# Editing a two-helix minibinder against dCTP deaminase

The binder covered a mixed surface on dCTP deaminase from Alphaproteobacteria: strands bearing aromatic and nonpolar side chains, a short helix, and loops offering backbone groups for hydrogen bonding, with acidic residues scattered among them.

Target sequence: MKLSDIDIRRYLEAGWLAIDPLVERHIGPMSVDLSLATRFLFFKHSQLELINVRESTLKDELKQADLMDEIDVGHEGKFILQPGQFALGSTVERVSLPNDLAGWLDGRSSLARVGLMVHATAHTLEPGWDGAITLEFFNAGNVALALHPGVRICAVSFEKLSTPVERDYGEKGGRYQGQQGPQASRLNG

Starting binder: SEAVLKAERRVRRYFKMVMAKLRAQLEAAREEGGAAGERRVAHTHHKMENMRRQKDAAMEGVRQ

The predicted pose of the binder on its target:
Amino acid sequence: MKLSDIDIRRYLEAGWLAIDPLVERHIGPMSVDLSLATRFLFFKHSQLELINVRESTLKDELKQADLMDEIDVGHEGKFILQPGQFALGSTVERVSLPNDLAGWLDGRSSLARVGLMVHATAHTLEPGWDGAITLEFFNAGNVALALHPGVRICAVSFEKLSTPVERDYGEKGGRYQGQQGPQASRLNG
Amino acid sequence: SEAVLKAERRVRRYFKMVMAKLRAQLEAAREEGGAAGERRVAHTHHKMENMRRQKDAAMEGVRQ
Repeated sequence: MKLSDIDIRRYLEAGWLAIDPLVERHIGPMSVDLSLATRFLFFKHSQLELINVRESTLKDELKQADLMDEIDVGHEGKFILQPGQFALGSTVERVSLPNDLAGWLDGRSSLARVGLMVHATAHTLEPGWDGAITLEFFNAGNVALALHPGVRICAVSFEKLSTPVERDYGEKGGRYQGQQGPQASRLNG
Repeated sequence: SEAVLKAERRVRRYFKMVMAKLRAQLEAAREEGGAAGERRVAHTHHKMENMRRQKDAAMEGVRQ
């Protein structure tokens, strides 16, 4: 059962769901819009020739993390995403889910229409998730895109489970637990 | 034009790459089984549908 705006507000007021910071205007009928943060990861130019996408080990995952540069463009700045460029960013908002809610993330079709494809690197926001959300950006279009911190970059909706989960995301040692900024994507997950 | 065809190829290649990753996640969720596996199957299908909508919007946009 998906939460309406009334249900979302109830969960927030009760302290069961946390969205920090919360922007009241971002609460829609069935979702909450999330804002783009200031920090981005992108591939170093000289290292974009070949990345093998095969079964990987932890050592290989760390090598891939070392292939990316980081920039903080600040609240007044922008990140320029060139045609064909891939980058990572994150939401400003930290989202904390109780053990009876799962989160569903959607990129926006209006952004895809100008060539900006957006999706979460986390598979799902599982019950017990706590952190900012890492986003993958790809410019599939023909023109450079300026990504301005603070814009509504994606939306999250919430599904109530019939019963709470026995072991939540934090208790399973979740890969992204406590995330505060963008993290390099790992090939396995 | 040549630029339009190039952008269309980018959209299709990226879409195929993301869908391949999501299909692998779908298979892993099916092997997990149980209520948790069923939730992950549903979430993975949702992500696939959202990516399809983005792909269609991107294709329309690059053609204009």

The binder's first helix lay across target Met117, His119, Phe138 and Ala140. Its second ran past target Trp104, Asp106 and the loop containing His123. The binder had 64 residues, so every higher residue number below belongs to the target.

All structures and effects on binding came from computation, not from experiment. Each mutant was made from, and compared with, the best design so far, called the incumbent.

## Mutant 1

Changing Arg40 to Tyr and Val62 to Ile, both in the second helix, left predicted binding essentially unchanged. Arg40 had only grazed target His123 and Glu126, whereas the tyrosine rested against both and hydrogen-bonded to Glu126 and Lys172. Position 62 stayed peripheral. Binder His43 lost its hydrogen bond to target Trp104, perhaps offsetting the gains. The starting design remained the incumbent.

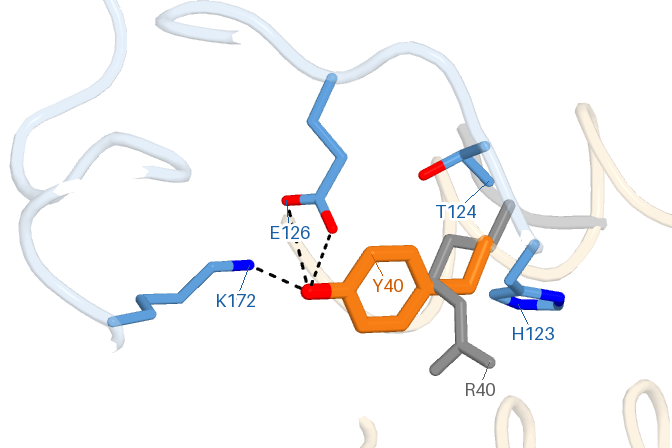
Arg40 to Tyr near target His123, Glu126 and Lys172, with the old side chain gray, the new one orange and target residues blue. These views use one predicted model apiece and draw its polar contacts as dashes; the text follows the consensus of the predictions, so the two can differ.

## Mutant 2

With Tyr14 to Leu and Val18 to Glu in the first helix, predicted affinity fell sharply. Tyr14 had lain against target Met117 and Phe138, and Val18 against His119. The mutant could not be placed reliably on the target. Losing a broad ring and putting a charge into a nonpolar contact were both plausible causes. Neither edit was kept.

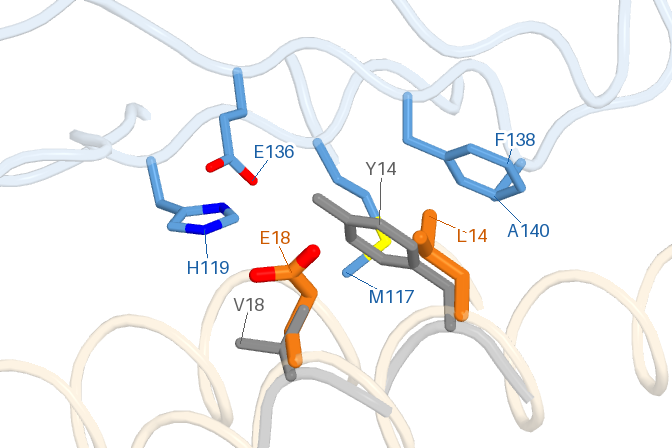
Tyr14 to Leu and Val18 to Glu, overlaid on the earlier pose near target Met117, His119 and Phe138.

## Mutant 3

Editing Lys47 to Gln and Met51 to Tyr greatly reduced predicted binding. From the second helix, Lys47 had hydrogen-bonded to the backbone of target Ala122 and His123, while Met51 leaned on His119. No dependable binding position emerged. Glutamine may have been too short for the loop, or tyrosine too bulky in place of flexible methionine. The pair was discarded.

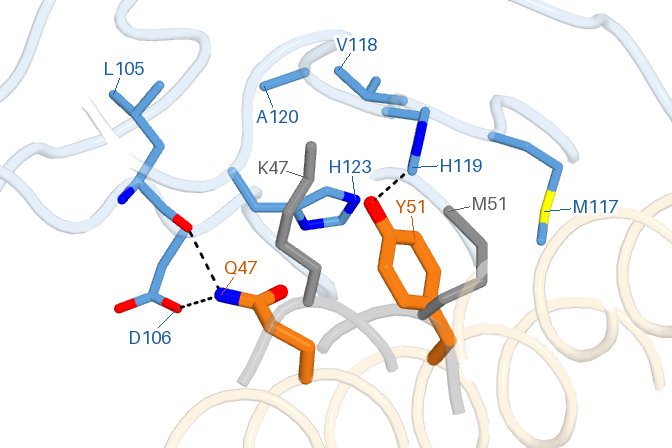
Lys47 to Gln and Met51 to Tyr near target His119, Ala120 and His123.

## Mutant 4

The single edit Met17 to Arg improved predicted binding. In the first helix, methionine had made no consistent target contact, and arginine only brushed Phe86. Farther away, binder Arg40 gained a salt bridge to target Glu126. The local contact explained little, so the benefit may have been indirect. This mutant became the incumbent.

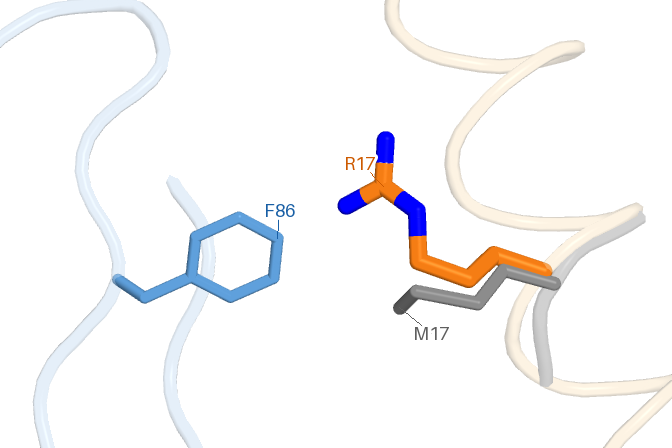
Met17 to Arg beside target Phe86.

## Mutant 5

After Arg10 to Tyr and Ala58 to Lys, predicted affinity fell steeply. Arg10, in the first helix, had rested on target Phe138 and Ala140 while hydrogen-bonding to Asn142 and the backbone of Ala140 and Gly141. Ala58, in the second, had sat against Ala112. The mutant's placement was uncertain. Tyrosine probably could not reproduce arginine's bonds, though lysine may also have crowded the target. The incumbent stayed.

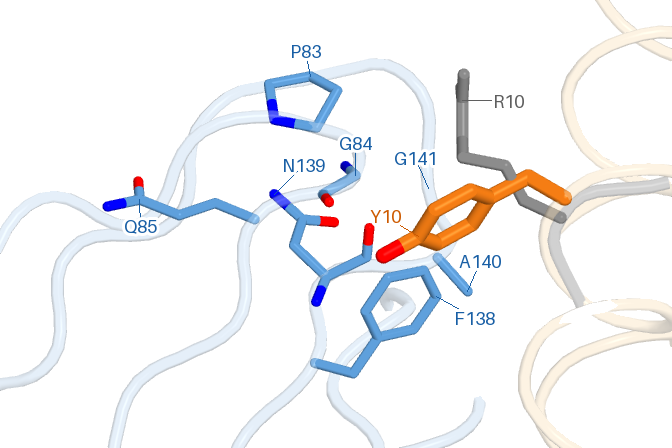
Arg10 to Tyr, overlaid on the earlier pose near target Phe138, Ala140 and Gly141.

## Mutant 6

The second-helix edits Ala36 to Ser and Arg53 to Gln reduced predicted binding severely. Ala36 had scarcely reached target Lys172, but Arg53 had formed a salt bridge with Asp106, which neutral glutamine cannot make. That loss was a possible cause, although the mutant had no trustworthy bound structure to inspect. Both edits were dropped.

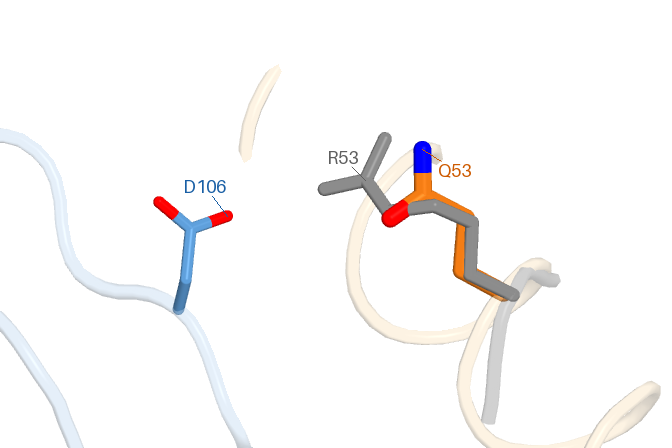
Arg53 to Gln, overlaid on the earlier pose beside target Asp106.

## Mutant 7

With Lys47 to Arg and Ala57 to Ser, predicted binding stayed about level. Lysine had bonded to the backbone of target Ala120 and Ala122. Arginine kept those bonds and added others to His119 and the His123 backbone. Serine still touched target Ser109 but exchanged Arg113 for Ala112. The extra bonds brought no net gain, possibly because serine is less favorable in a helix than alanine. The incumbent was retained.

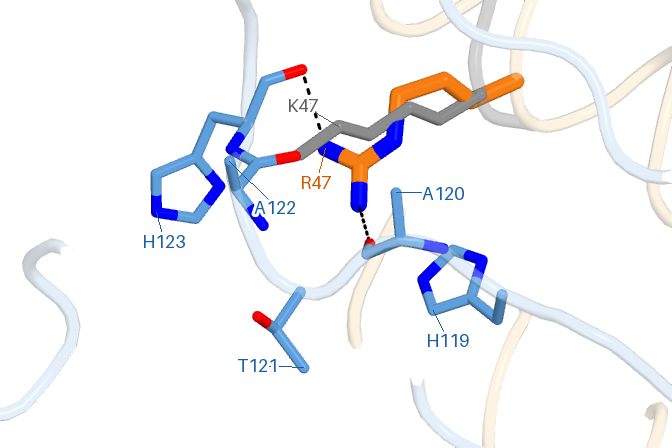
Lys47 to Arg near target His119, Ala120, Ala122 and His123.

## Mutant 8

Changing Gln25 to Asn and Arg53 to Glu brought a large fall in predicted affinity. The shorter asparagine, in the first helix, lost a hydrogen bond to the backbone of target Gly189 and only skimmed His123. Glutamate gave up the salt bridge to target Asp106 and might have been repelled by it. Either edit could have been responsible, and neither was kept.

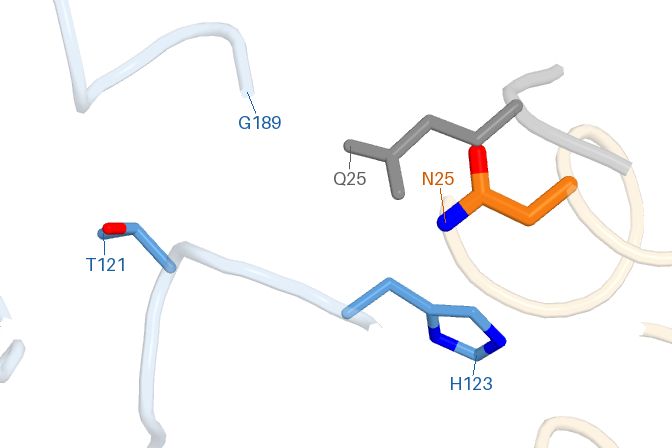
Gln25 to Asn near target His123 and Gly189.

## Mutant 9

With Tyr14 to Phe and Arg40 to His, predicted affinity rose. Phenylalanine lost tyrosine's hydrogen bond to target Glu136 but kept Met117 and Phe138 and reached Phe86, suggesting that the ring mattered more than the hydroxyl. Histidine traded the salt bridge with target Glu126 for a hydrogen bond, touched His123, and removed a positive charge near Lys172. Binder Arg53 lost its bridge to Asp106, so that contact appeared dispensable here. Both edits entered the incumbent.

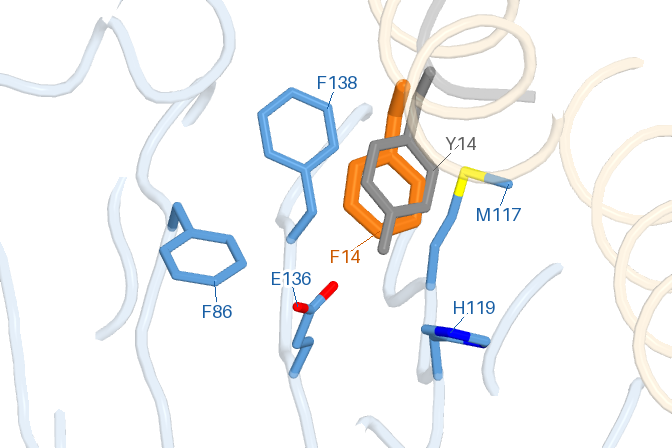
Tyr14 to Phe near target Phe86, Met117, Glu136 and Phe138.

## Mutant 10

Editing Gln25 to Arg and Lys47 to Arg improved predicted binding. Arg25 settled against target His123, which glutamine had hardly touched. Lys47 had bonded to the Ala122 backbone, whereas Arg47 also reached His119 and the backbone of Ala120 and His123. Arginine's branched tip suits a cluster of hydrogen-bond acceptors, but since mutant 7 had shown no gain, it could not take sole credit. Binder Arg39 also gained a salt bridge to target Glu126. Both edits were carried forward.

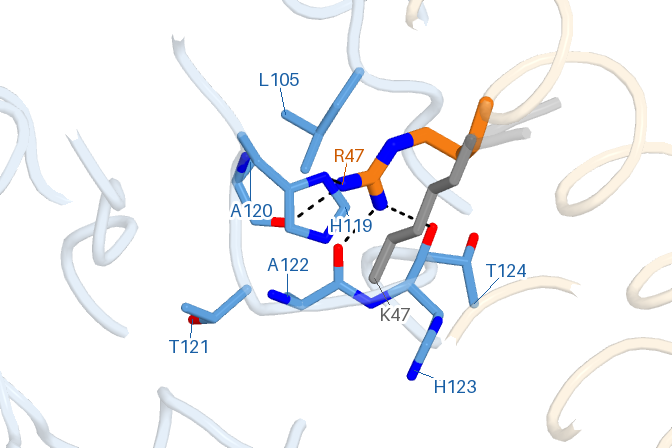
Lys47 to Arg among target His119, Ala120, Ala122 and His123.

## Mutant 11

The single edit Arg47 to Asn greatly reduced predicted binding. Arginine had tied the second helix to target His119 and the neighboring loop, and with asparagine no convincing arrangement was found. Together with mutant 3, this suggested that polarity alone was insufficient and that the position needed length and positive charge. Arg47 stayed.

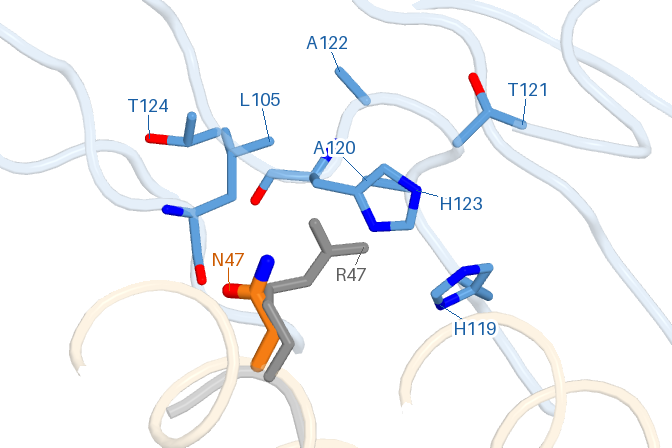
Arg47 to Asn, overlaid on the earlier pose near target His119, Ala120, Ala122 and His123.

## Mutant 12

Predicted affinity, after Arg17 to Met and Val18 to Ala, fell a long way. Methionine lost the light touch on target Phe86, and alanine no longer reached His119 as valine had. Binder Arg10 also drew away from target Gly84. Undoing the edit from mutant 4 and shrinking a nonpolar contact may both have contributed. The incumbent stood.

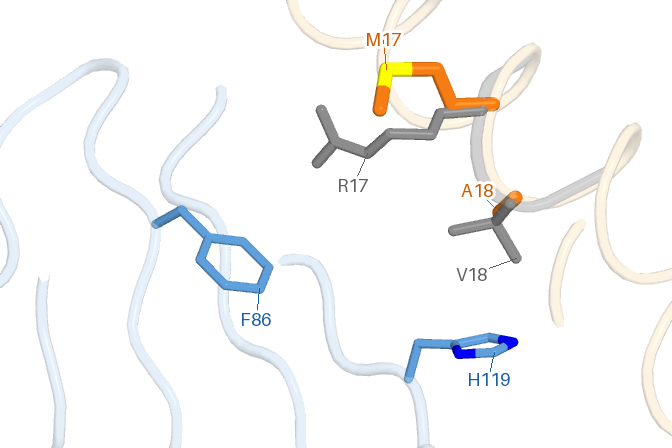
Arg17 to Met and Val18 to Ala near target Phe86 and His119.

## Mutant 13

Changing Lys21 to Phe and Ala42 to Leu reduced predicted binding heavily. Lys21, in the first helix, had formed a salt bridge with target Glu136 and bonded to the Leu187 backbone. Ala42, in the second, had fitted against Trp104. The binder shifted, leaving Phe21 on Met117 and Ala140 and Leu42 without a lasting contact. The greasier side chains apparently could not support the original fit, and both were rejected.

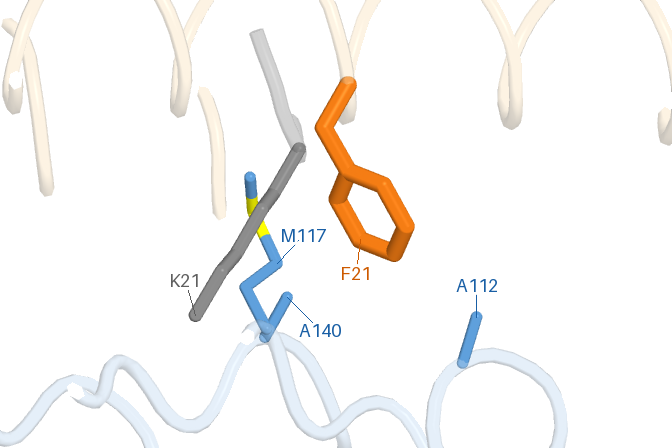
Lys21 to Phe near target Met117 and Ala140, with the old binder overlaid on the new pose.

## Mutant 14

With Arg39 to Glu alone, predicted affinity fell. This second-helix arginine had formed a salt bridge with target Glu126 and lain against Glu159 and Leu161. Glutamate kept only Leu161, probably because a negative charge suited the acidic neighbors poorly. The return of binder Arg53's bridge to Asp106 did not compensate, and Arg39 was retained.

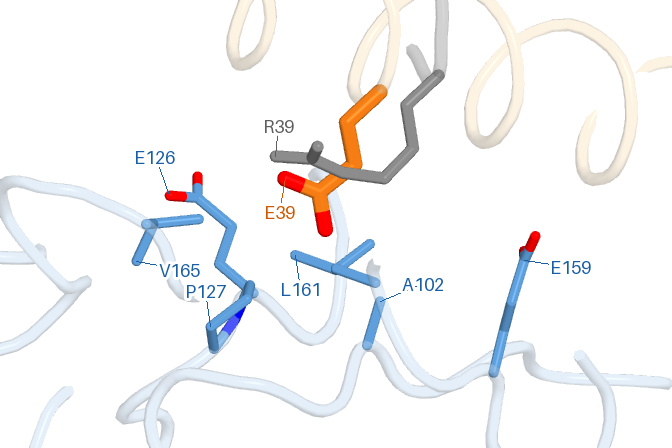
Arg39 to Glu near target Glu126, Glu159 and Leu161.

## Mutant 15

The single edit Arg25 to Glu reduced predicted binding. Like glutamine and asparagine before it, glutamate made only a glancing contact with target His123, suggesting that arginine's reach was useful. Binder Arg39 lost its salt bridge to target Glu126, while Arg17 gained one to Glu136. The incumbent kept Arg25.

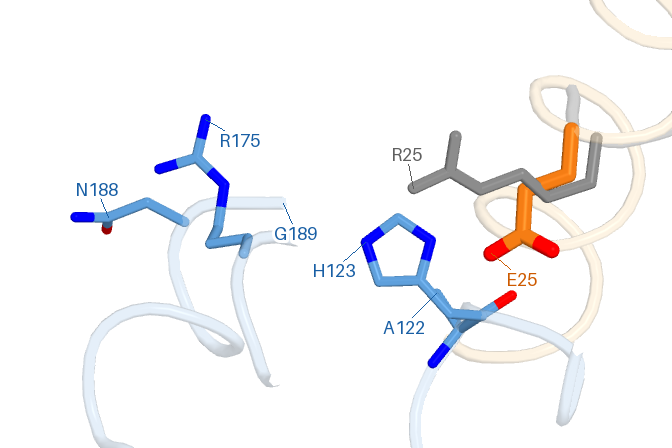
Arg25 to Glu near target His123, Arg175 and Asn188.

## Mutant 16

Editing Val11 to Phe and Val18 to Ile made predicted affinity fall sharply. In the first helix, Phe11 added target Met117 and Phe138 to valine's contact with Ala140, and Ile18 still met His119. However, binder Ala3 lost its backbone bond to Asn142, and Arg10 lost Pro83 and its bond to Ala140. The added bulk may have levered the helix off this loop. Neither edit was kept.

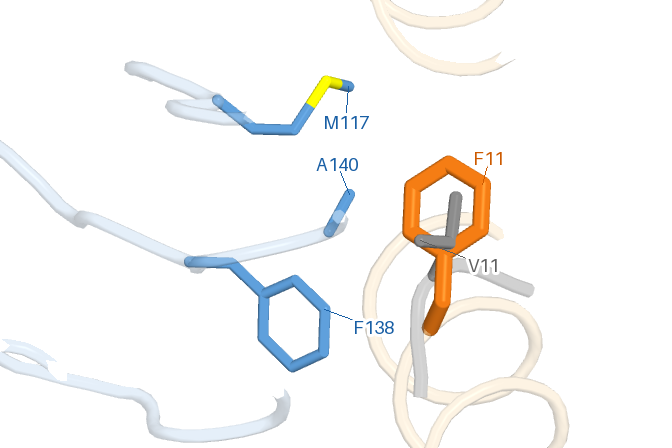
Val11 to Phe near target Met117, Phe138 and Ala140, with the old binder overlaid on the new pose.

## Mutant 17

With Phe14 to Tyr and His43 to Tyr, predicted binding was reduced. Position 14 still lay against target Met117 and Phe138. In the second helix, Tyr43 touched Trp104, His123 and Thr124 but lost histidine's hydrogen bonds to Trp104, Thr124 and Glu159. Binder Lys21 also lost its bridge to Glu136. The missing polar contacts offered a likely explanation, though the edits were not separated. The incumbent remained.

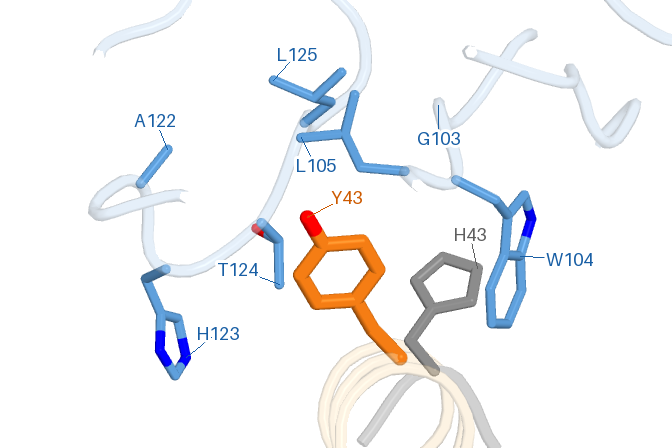
His43 to Tyr near target Trp104, His123 and Thr124.

## The final design

Mutant 10 was the best overall, with a confidently modelled interface and predicted binding greatly improved over the start. It carried Tyr14 to Phe, Met17 to Arg, Gln25 to Arg, Arg40 to His and Lys47 to Arg.

Final binder: SEAVLKAERRVRRFFKRVMAKLRARLEAAREEGGAAGERHVAHTHHRMENMRRQKDAAMEGVRQ

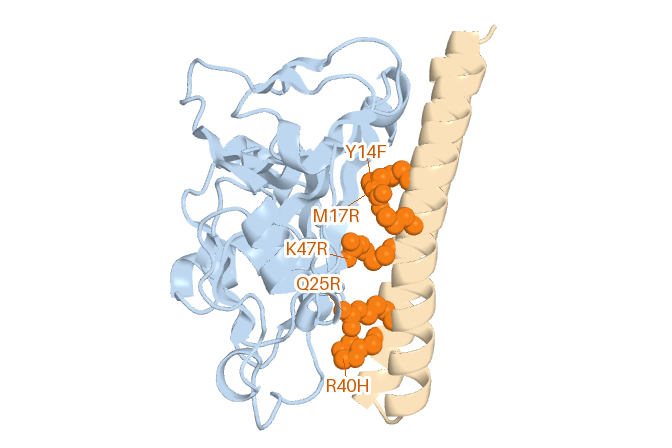
The final complex, with the target pale blue, the binder pale orange and side chains that differ from the start as orange spheres.

## What the target wanted

Single edits gave the clearest evidence. The predictions favored arginine at binder position 47 for the backbone of the loop around target Ala122, at 39 for the acidic patch around Glu126, and at 25 against His123. Arginine also beat methionine at 17, for unclear reasons.

Paired edits supported more tentative preferences. On the first helix, these were an aromatic ring at 14 against target Met117 and Phe138, valines at 11 and 18, Arg10 along the loop containing Gly141, and Lys21 opposite Glu136. On the second, they were histidines able to hydrogen-bond at 40 and 43, a small residue at 42 against Trp104, and Met51 against His119.

The predictions argued against acids at 25 and 39 and a short neutral side chain at 47. Less certainly, they disfavored replacing Arg53 or adding bulk at 11, 42, 51 and 58, where a larger side chain risked disturbing the surrounding fit.